Q: What is the target, and where is its site?
The target sequence is: MCLIVFDWRPDALDGPLFTLTANRDEFFRRTAQPIGWWHDASGVLAGRDLVGGGTWLGMSRDGRFAALTNYRAPHDMRVDAPTRGTLVSDWLTSGHPGVHRAPGRGKTDANHKAPREAPSDAGTGEDNVGAEHECPLAYLHRVARTGEIYNGFNLLVGDWKRRELAWYCNRSNLAPALLAPGTHGISNAILDTPWPKLVRKRSELRELLARDPMPPLERLIDLMRDPRVASDAELPSTGIPLERERALSAAFIETPEYGTRGTTALRVVANGEMVSVAVAERSDDNGSHRIVRPGDFERSFAFNVERQIA
The starting minibinder is: MDKDDEPVDGLDSMMEDAKKVMKEVMKEYPGATAEEILEKVMEKLPQVREYKRLRKMLLEYLRRLLK

Backbone model:
Amino acid sequence: MCLIVFDWRPDALDGPLFTLTANRDEFFRRTAQPIGWWHDASGVLAGRDLVGGGTWLGMSRDGRFAALTNYRAPHDMRVDAPTRGTLVSDWLTSGHPGVHRAPGRGKTDANHKAPREAPSDAGTGEDNVGAEHECPLAYLHRVARTGEIYNGFNLLVGDWKRRELAWYCNRSNLAPALLAPGTHGISNAILDTPWPKLVRKRSELRELLARDPMPPLERLIDLMRDPRVASDAELPSTGIPLERERALSAAFIETPEYGTRGTTALRVVANGEMVSVAVAERSDDNGSHRIVRPGDFERSFAFNVERQIA
Amino acid sequence: MDKDDEPVDGLDSMMEDAKKVMKEVMKEYPGATAEEILEKVMEKLPQVREYKRLRKMLLEYLRRLLK
């Protein structure tokens, strides 16, 4: 993942809670699967990196979200580092609510035991629920304890039921933190570093949502398909050659072997204590390793985060 | 600007690919030297040959791993 811009409204009672659009840049030969429900990890909706086995952006049916960008530090790279993509998938797969349902608890409770009032919601499932619902900030603090073993990354972690969104970069001096409301961006430096593409797309997203808080997801995708490079005077200095800095300065990157392979747009809408998730992705990833035509491989999904109260 | 001197954003992706191929080569050719393993990696991943810095990093890693 190379550019994410998003709008965060944690206090929304009814309406948009979170709106995101993001580009994944990668070598065309690196095999991946486009966004889809994972068959071997129930409730995970994500693309899949077939080399590393993890992902760069995903969500779970129970309202969890994560996305990762590489931090550009070419002189601080380690061959022995673990893959970063598992940091996203580990957040999405930990503590699925269904695995800790207490079928035996219901039978045991009903038939021959302890008064229900004494252990009202405190049965064996309570301890499991606590372990299953680590908050975003706690997860990022756990990641940060060993963050230095990885190559540089930004990790964005959300939980829509908690209305929490947190960020951590293992190449900053900053501790993991909850994000303030507003429009933000992440590329290949720390949060809101004013790279030309980040500033432009963050501003354009903010303006779009000011006019239409619920735009079609296609407009969010189209926003990010912008091949304009920055002028040389505006380019960041990240320790790579100037010609490469220029090529990578576009929101939508097109080079012979490396470029934007997909654009993902995501919207989360609050409706009281319920949230609705809608996601669309335009990519070339039917397994073909390159963008052939914009829009040829489009996927869309929608689901609700379930409430427990009838 | 020479490809051999260019660090790129995809360097970390190429390192992950190379490590996967290294494991396969080491299983197939037990007792191979670090240089022999790297040559096999470059046959399977031609882009590794094009980036001098990546080749140097991989060779140093292999030499440490095989100690």
């Amino acid at each position: 993942m190379c550019l994410i811009v998003f709008d965060w409204r944690p206090d929304a009672l009814d309406g948009p809670l979170f709106t995101l659009t993001a580009n994944r840049d990668e070598f065309f030969r690196r095999t991946a699967q486009p966004i889809g429900w994972w068959h071997d990890a129930s409730g995970v909706l994500a693309g899949r990196d077939l080399v590393g086995g993890g992902t760069w952006l995903g969500m779970s049916r129970d309202g969890r979200f994560a996305a990762l960008t590489n931090y550009r530090a070419p002189h601080d790279m380690r061959v022995d580092a673990p893959t970063r993509g598992t940091l996203v998938s580990d957040w999405l797969t930990s503590g699925h609510p269904g695995v800790h349902r207490a079928p035996g608890r219901g039978k045991t409770d009903a038939n021959h035991k302890a008064p229900r009032e004494a252990p009202s919601d405190a049965g064996t499932g309570e301890d499991n629920v606590g372990a299953e619902h680590e908050c975003p900030l706690a997860y990022l603090h756990r990641v940060a304890r060993t963050g230095e073993i990885y190559n540089g990354f930004n990790l964005l972690v959300g939980d829509w039921k908690r209305r929490e969104l947190a960020w951590y970069c293992n190449r900053s001096n900053l501790a993991p933190a909850l994000l303030a409301p507003g429009t933000h961006g992440i590329s290949n430096a720390i949060l809101d570093t004013p790279w030309p593409k980040l500033v432009r797309k963050r501003s354009e997203l903010r303006e779009l949502l000011a006019r239409d808080p619920m735009p079609p997801l296609e407009r969010l995708i189209d926003l990010m398909r912008d091949p304009r490079v920055a002028s040389d005077a505006e380019l960041p200095s990240t320790g790579i050659p100037l010609e490469r800095e220029r090529a990578l300065s576009a929101a939508f990157i097109e080079t012979p072997e490396y470029g934007t392979r997909g654009t993902t747009a995501l919207r989360v809408v609050a409706n009281g204590e319920m949230v609705s998730v809608a996601v669309a992705e335009r990519s070339d990833d039917n397994g073909s390793h390159r963008i052939v035509r914009p829009g040829d491989f489009e996927r869309s999904f929608a689901f609700n985060v379930e409430r427990q109260i009838a | 600007m020479d490809k051999d001197d260019e660090p790129v954003d995809g360097l970390d992706s190429m390192m992950e690919d190379a490590k996967k191929v290294m494991k396969e080569v080491m299983k197939e050719y037990p007792g191979a030297t670090a240089e022999e393993i790297l040559e096999k990696v470059m046959e399977k991943l031609p882009q590794v040959r094009e980036y001098k810095r990546l080749r140097k990093m991989l060779l140093e890693y292999l030499r440490r791993l095989l100690k």

A: It is an NRDE family protein, possibly one domain of it. The site is mostly loops, including the stretch from R72 to T83, with some strand and helix residues. All structures and binding outcomes here are predictions from modelling, not measurements.

Q: Would the binder hold less well with S to V at position 13, in its first helix, and Y to F at position 61, in its fourth?

A: The starting design has no reliable pose to show their contacts, but yes, predicted binding is weaker. Both replacements remove a hydroxyl. The variant also lacks a reliable pose, and neither can be blamed alone.

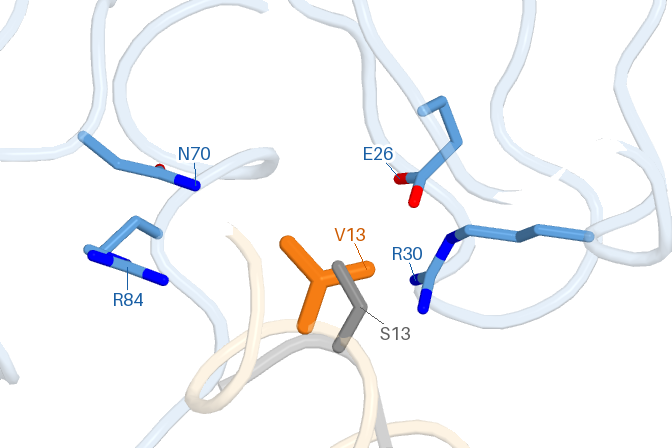
S to V at binder position 13 near target E26, R30, N70 and R84, with the old side chain gray, the new orange and target residues blue. Only one of the repeated predictions is pictured each time, with dashes for its possible hydrogen bonds; the description keeps to bonds found in a majority of the models.

Q: Does E to W at position 16, in the first helix, improve on the parent sequence?

A: No, predicted binding declines. An acid becomes a bulky aromatic, but without a dependable pose the cause is unclear.

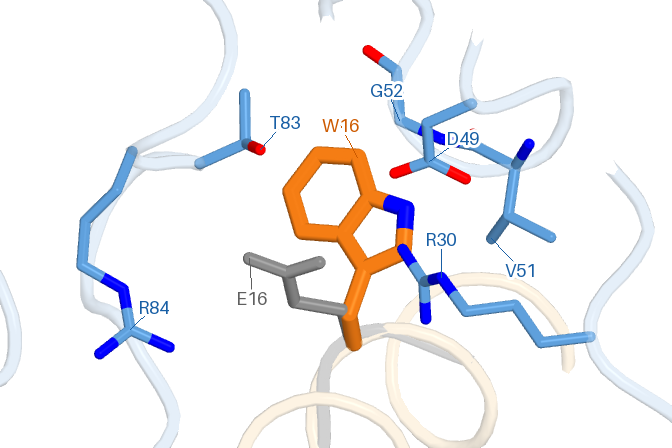
E to W at position 16, with target R30, V51, T83 and R84.

Q: After M to K at position 57, in the fourth helix, how well does it bind?

A: Probably less well than before. A greasy side chain becomes charged, and the placement remains too uncertain to interpret.

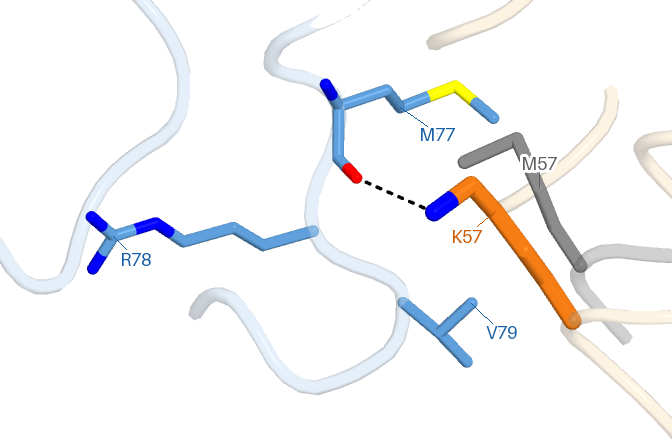
M to K at position 57, with target M77, R78 and V79.

Q: Does K to N at position 19, in the first helix, strengthen the hold?

A: K19 has no trustworthy contacts, and yes, predicted binding strengthens greatly. A credible pose appears, with N19 against target V79 and D80. The shorter, neutral side chain may fit better, though these contacts hardly explain so large a gain. This becomes the parent sequence.

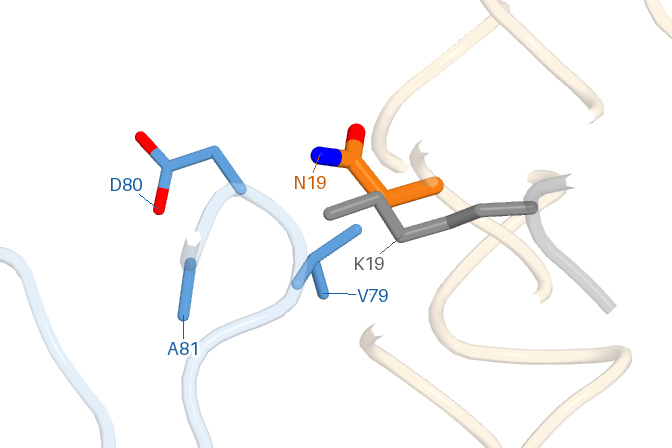
K to N at position 19, with target V79, D80 and A81.

Q: Binder M15, in the first helix, rests on target M77 and V79. Is M to L at position 15 worse?

A: No, it is predicted to be equivalent. Leucine keeps both contacts, suggesting that another hydrophobic side chain can serve, although binder L54 leaves M77. The parent sequence stays.

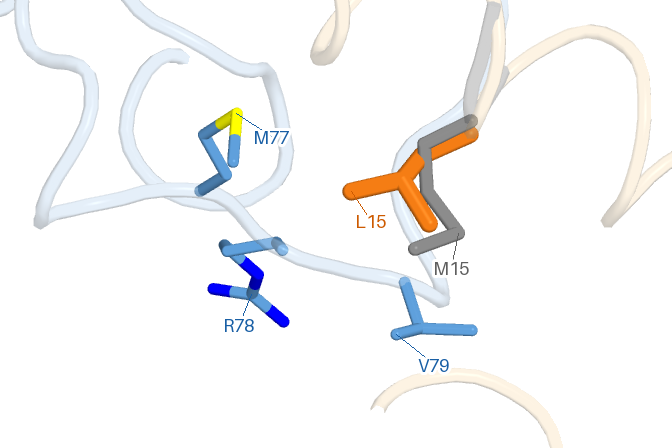
M to L at position 15, with target M77, R78 and V79.

Q: Binder E16 lies along target A81, P82 and T83, forms a salt bridge with R84 and hydrogen-bonds to N151. Would E to D at position 16 bind less well?

A: Yes, far less well in the model. Aspartate keeps both polar links but loses the packing, and binder M15 and L54 leave target M77. Glutamate's extra carbon seems to matter.

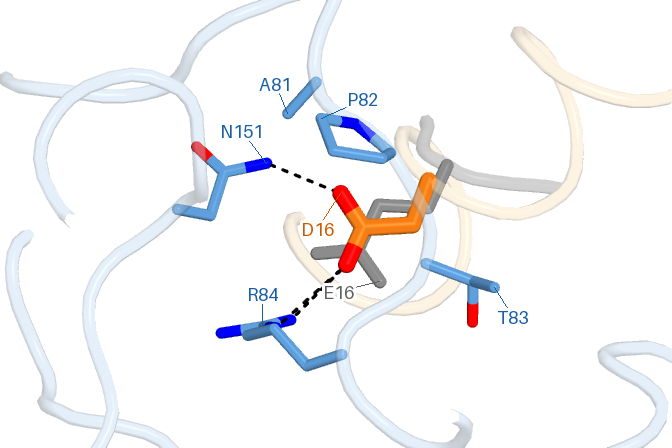
E to D at position 16, with target A81, P82, T83, R84 and N151.

Q: Binder L54, in the fourth helix, touches target M77. Does L to K at position 54 improve binding?

A: No, predicted binding drops sharply, and no reliable pose remains. A charge probably suits methionine's nonpolar surface poorly.

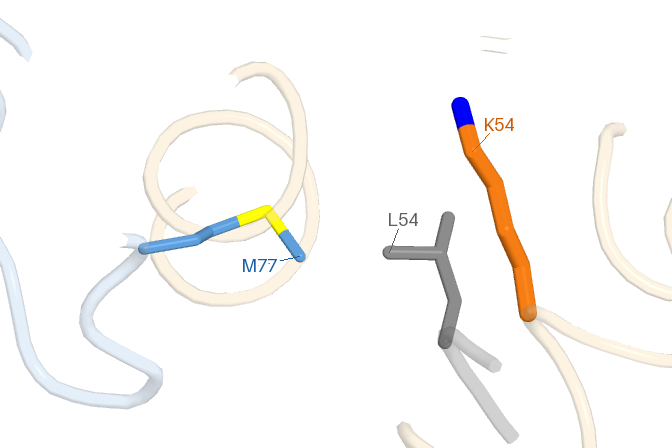
L to K at position 54, overlaid on the earlier pose, with target M77.

Q: Binder loop residue D9 touches target L248 and forms a salt bridge with R72. First-helix D17 forms one with R30 and touches V51. How is binding after D to N at position 9 and D to S at position 17?

A: Probably much weaker, and the pose becomes uncertain. Both replacements remove an acid paired with arginine, a plausible cause, but their shares cannot be separated.

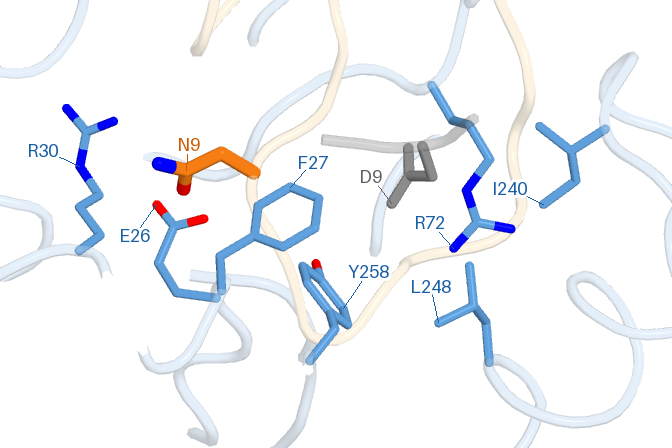
D to N at position 9, overlaid on the earlier pose, with target F27, R30, R72 and L248.

Q: Does E to Q at position 16, the residue paired with target R84, strengthen the hold?

A: No, predicted binding gets much weaker. Glutamine only grazes target R30, P82, T83, R84 and N151, and contacts shift in the binder's opening loop. Given the aspartate and tryptophan results, this position seems to need both glutamate's length and its charge.

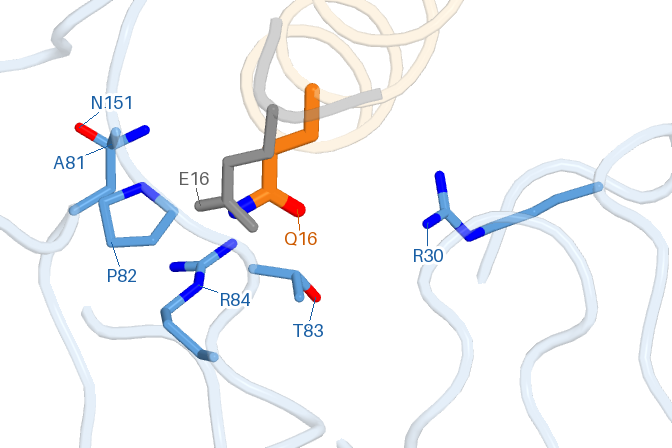
E to Q at position 16, with target R30, P82, T83, R84 and N151.

Q: Binder D12, early in the first helix, touches target M77 and N151 and forms a salt bridge with R84. Is D to P at position 12 worse?

A: No, it is predicted to be better. Proline gives up the salt bridge but keeps the packing. Binder D9 gains a backbone hydrogen bond to target N70, while K3 reaches E257 and S13 reaches R30. Proline often suits a helix's first turn and may steady this one. It joins the parent sequence.

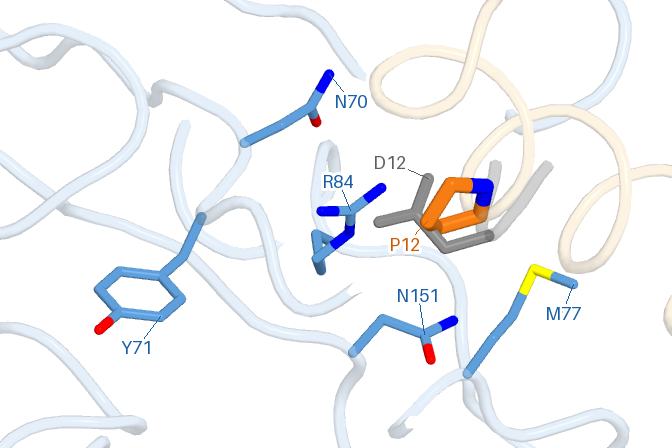
D to P at position 12, with target N70, M77, R84 and N151.

Q: Would M to Y at position 15, over target M77 and V79, bind less well?

A: No, about as well by prediction, so methionine stays. Tyrosine covers the same pair, while gains and losses elsewhere may offset each other. The position appears tolerant of size.

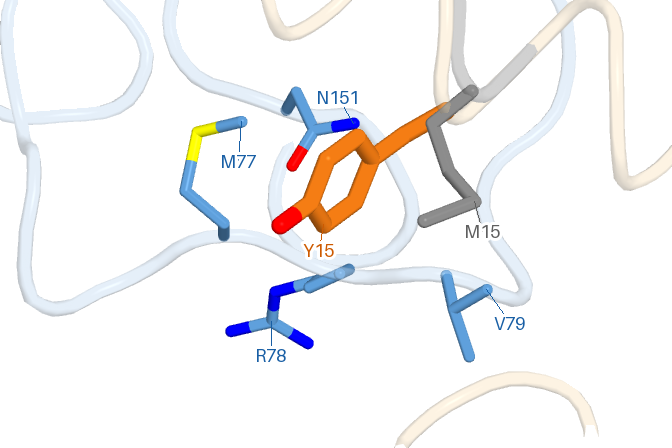
M to Y at position 15, with target M77, R78, V79 and N151.

Q: Binder D9 links to target N70 and R72, and N19 touches V79 and D80. Does D to Y at position 9 with N to R at position 19 improve binding?

A: No, predicted binding declines steeply, leaving no dependable pose. An acid is lost, and position 19 is again long and positive. Either could be responsible.

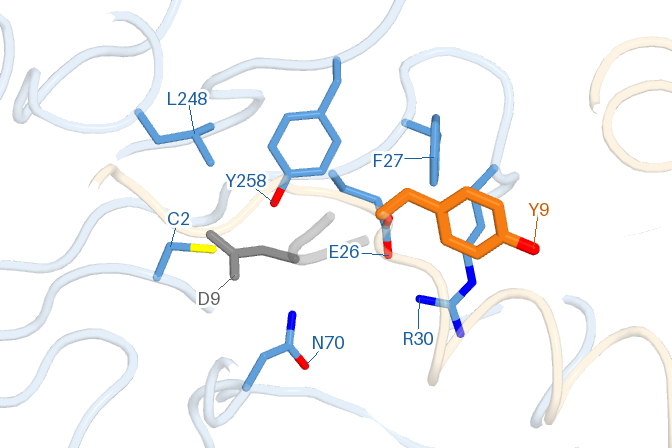
D to Y at position 9, overlaid on the earlier pose, with target F27, N70, L248 and Y258.

Q: How is binding after D to H at position 9 alone, changing that partner of target N70 and R72?

A: Probably weaker than before. Histidine sits against target R72, I240, L248 and Y258, but the salt bridge and backbone hydrogen bond are gone. Packing apparently cannot make up for them, consistent with both paired variants that remove D9.

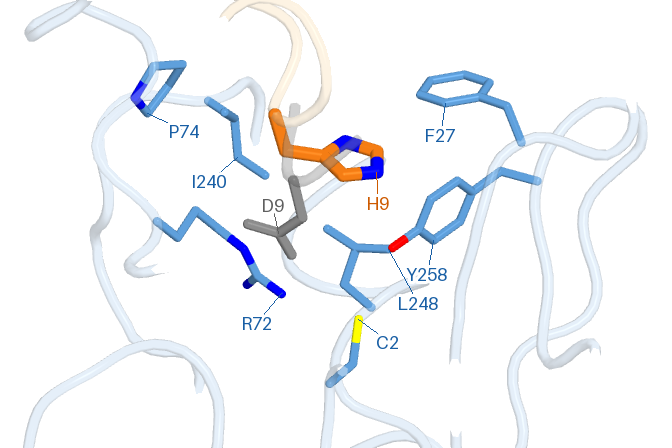
D to H at position 9, with target R72, I240, L248 and Y258.

Q: Binder loop residue E6 just brushes target R244. Does E to R at position 6 strengthen the hold?

A: No, predicted binding stays roughly level, and glutamate remains. R6 makes a backbone hydrogen bond to R244, but side-chain charge seems unimportant here.

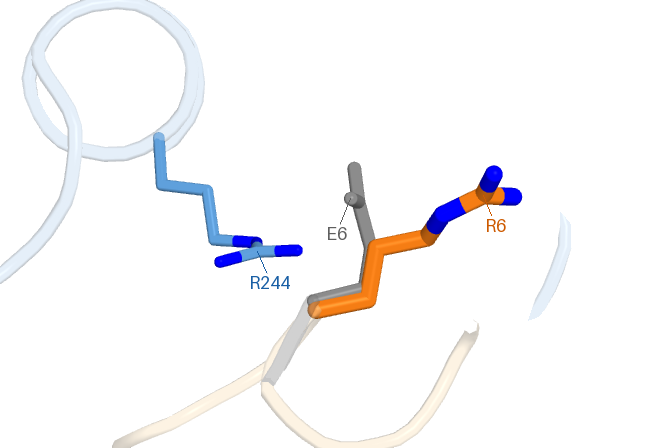
E to R at position 6, with target R244.

Q: In the binder's loops, P7 touches target F27 and Y258, and L45 skims V51. Is P to W at position 7 with L to Y at position 45 worse?

A: No, the model rates it better, and both enter the parent sequence. W7 lies against target R72, P74, M77 and I240, while Y45 only grazes R30. Binder V8 and G10 gain contacts with target Y258. Tryptophan's broad ring plausibly helps, but neither replacement is tested alone.

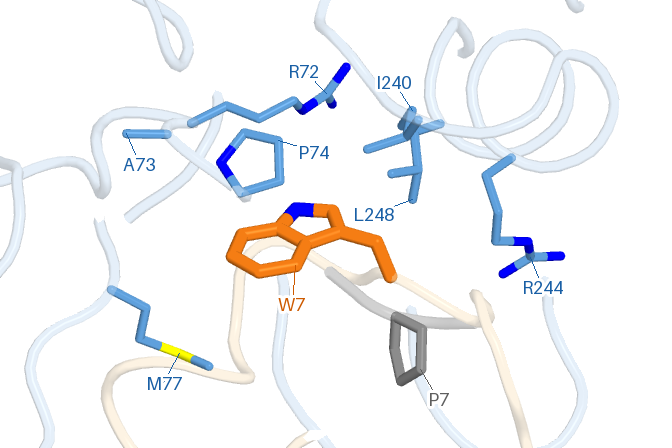
P to W at position 7, with target R72, P74, M77 and I240.

Q: Would E to D at position 6, again at the fringe of target R244, bind less well?

A: No, predicted binding is about the same, so it is not kept. D6 forms a salt bridge with R244, but binder K3 loses one with target E257. Position 6 again appears permissive.

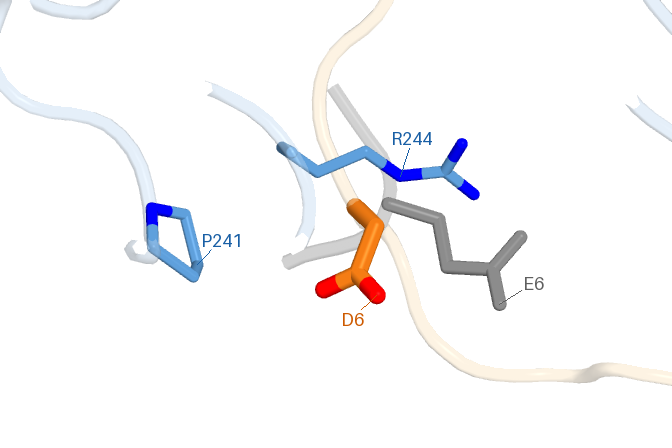
E to D at position 6, with target P241 and R244.

Q: Which design is best overall?

A: The one carrying W7, P12, N19 and Y45, which has a confident modelled interface and far better predicted binding than the start.
Its sequence is: MDKDDEWVDGLPSMMEDANKVMKEVMKEYPGATAEEILEKVMEKYPQVREYKRLRKMLLEYLRRLLK

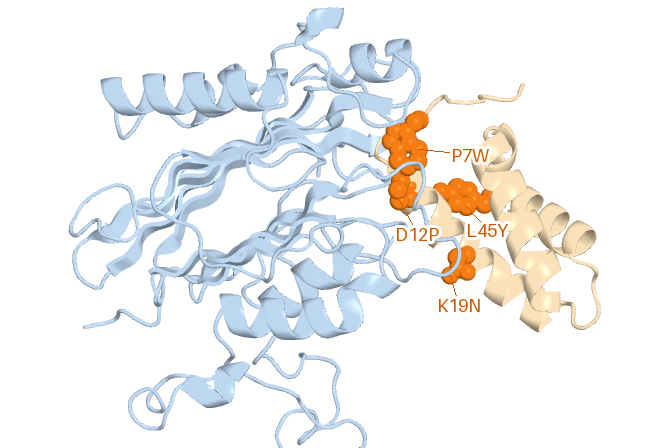
The final complex, with the target pale blue, the binder pale orange and side chains that differ from the start as orange spheres.

Q: What does this target want from a binder?

A: The predictions favor acids placed against its arginines: binder E16 at R84, with enough length to lie along A81 to T83, and D9 at R72. Binder D17 also pairs with target R30, though it is never tested alone. They favor nonpolar cover for target M77 and V79, supplied by binder M15, L54 and M57, with leucine or tyrosine acceptable at 15.

They also favor proline at 12, asparagine over lysine at 19, and W7 together with Y45, while position 6 accepts either charge. They argue against shortening or neutralizing E16, replacing D9, and putting lysine at 54 or 57. An extra salt bridge alone does not ensure better predicted binding.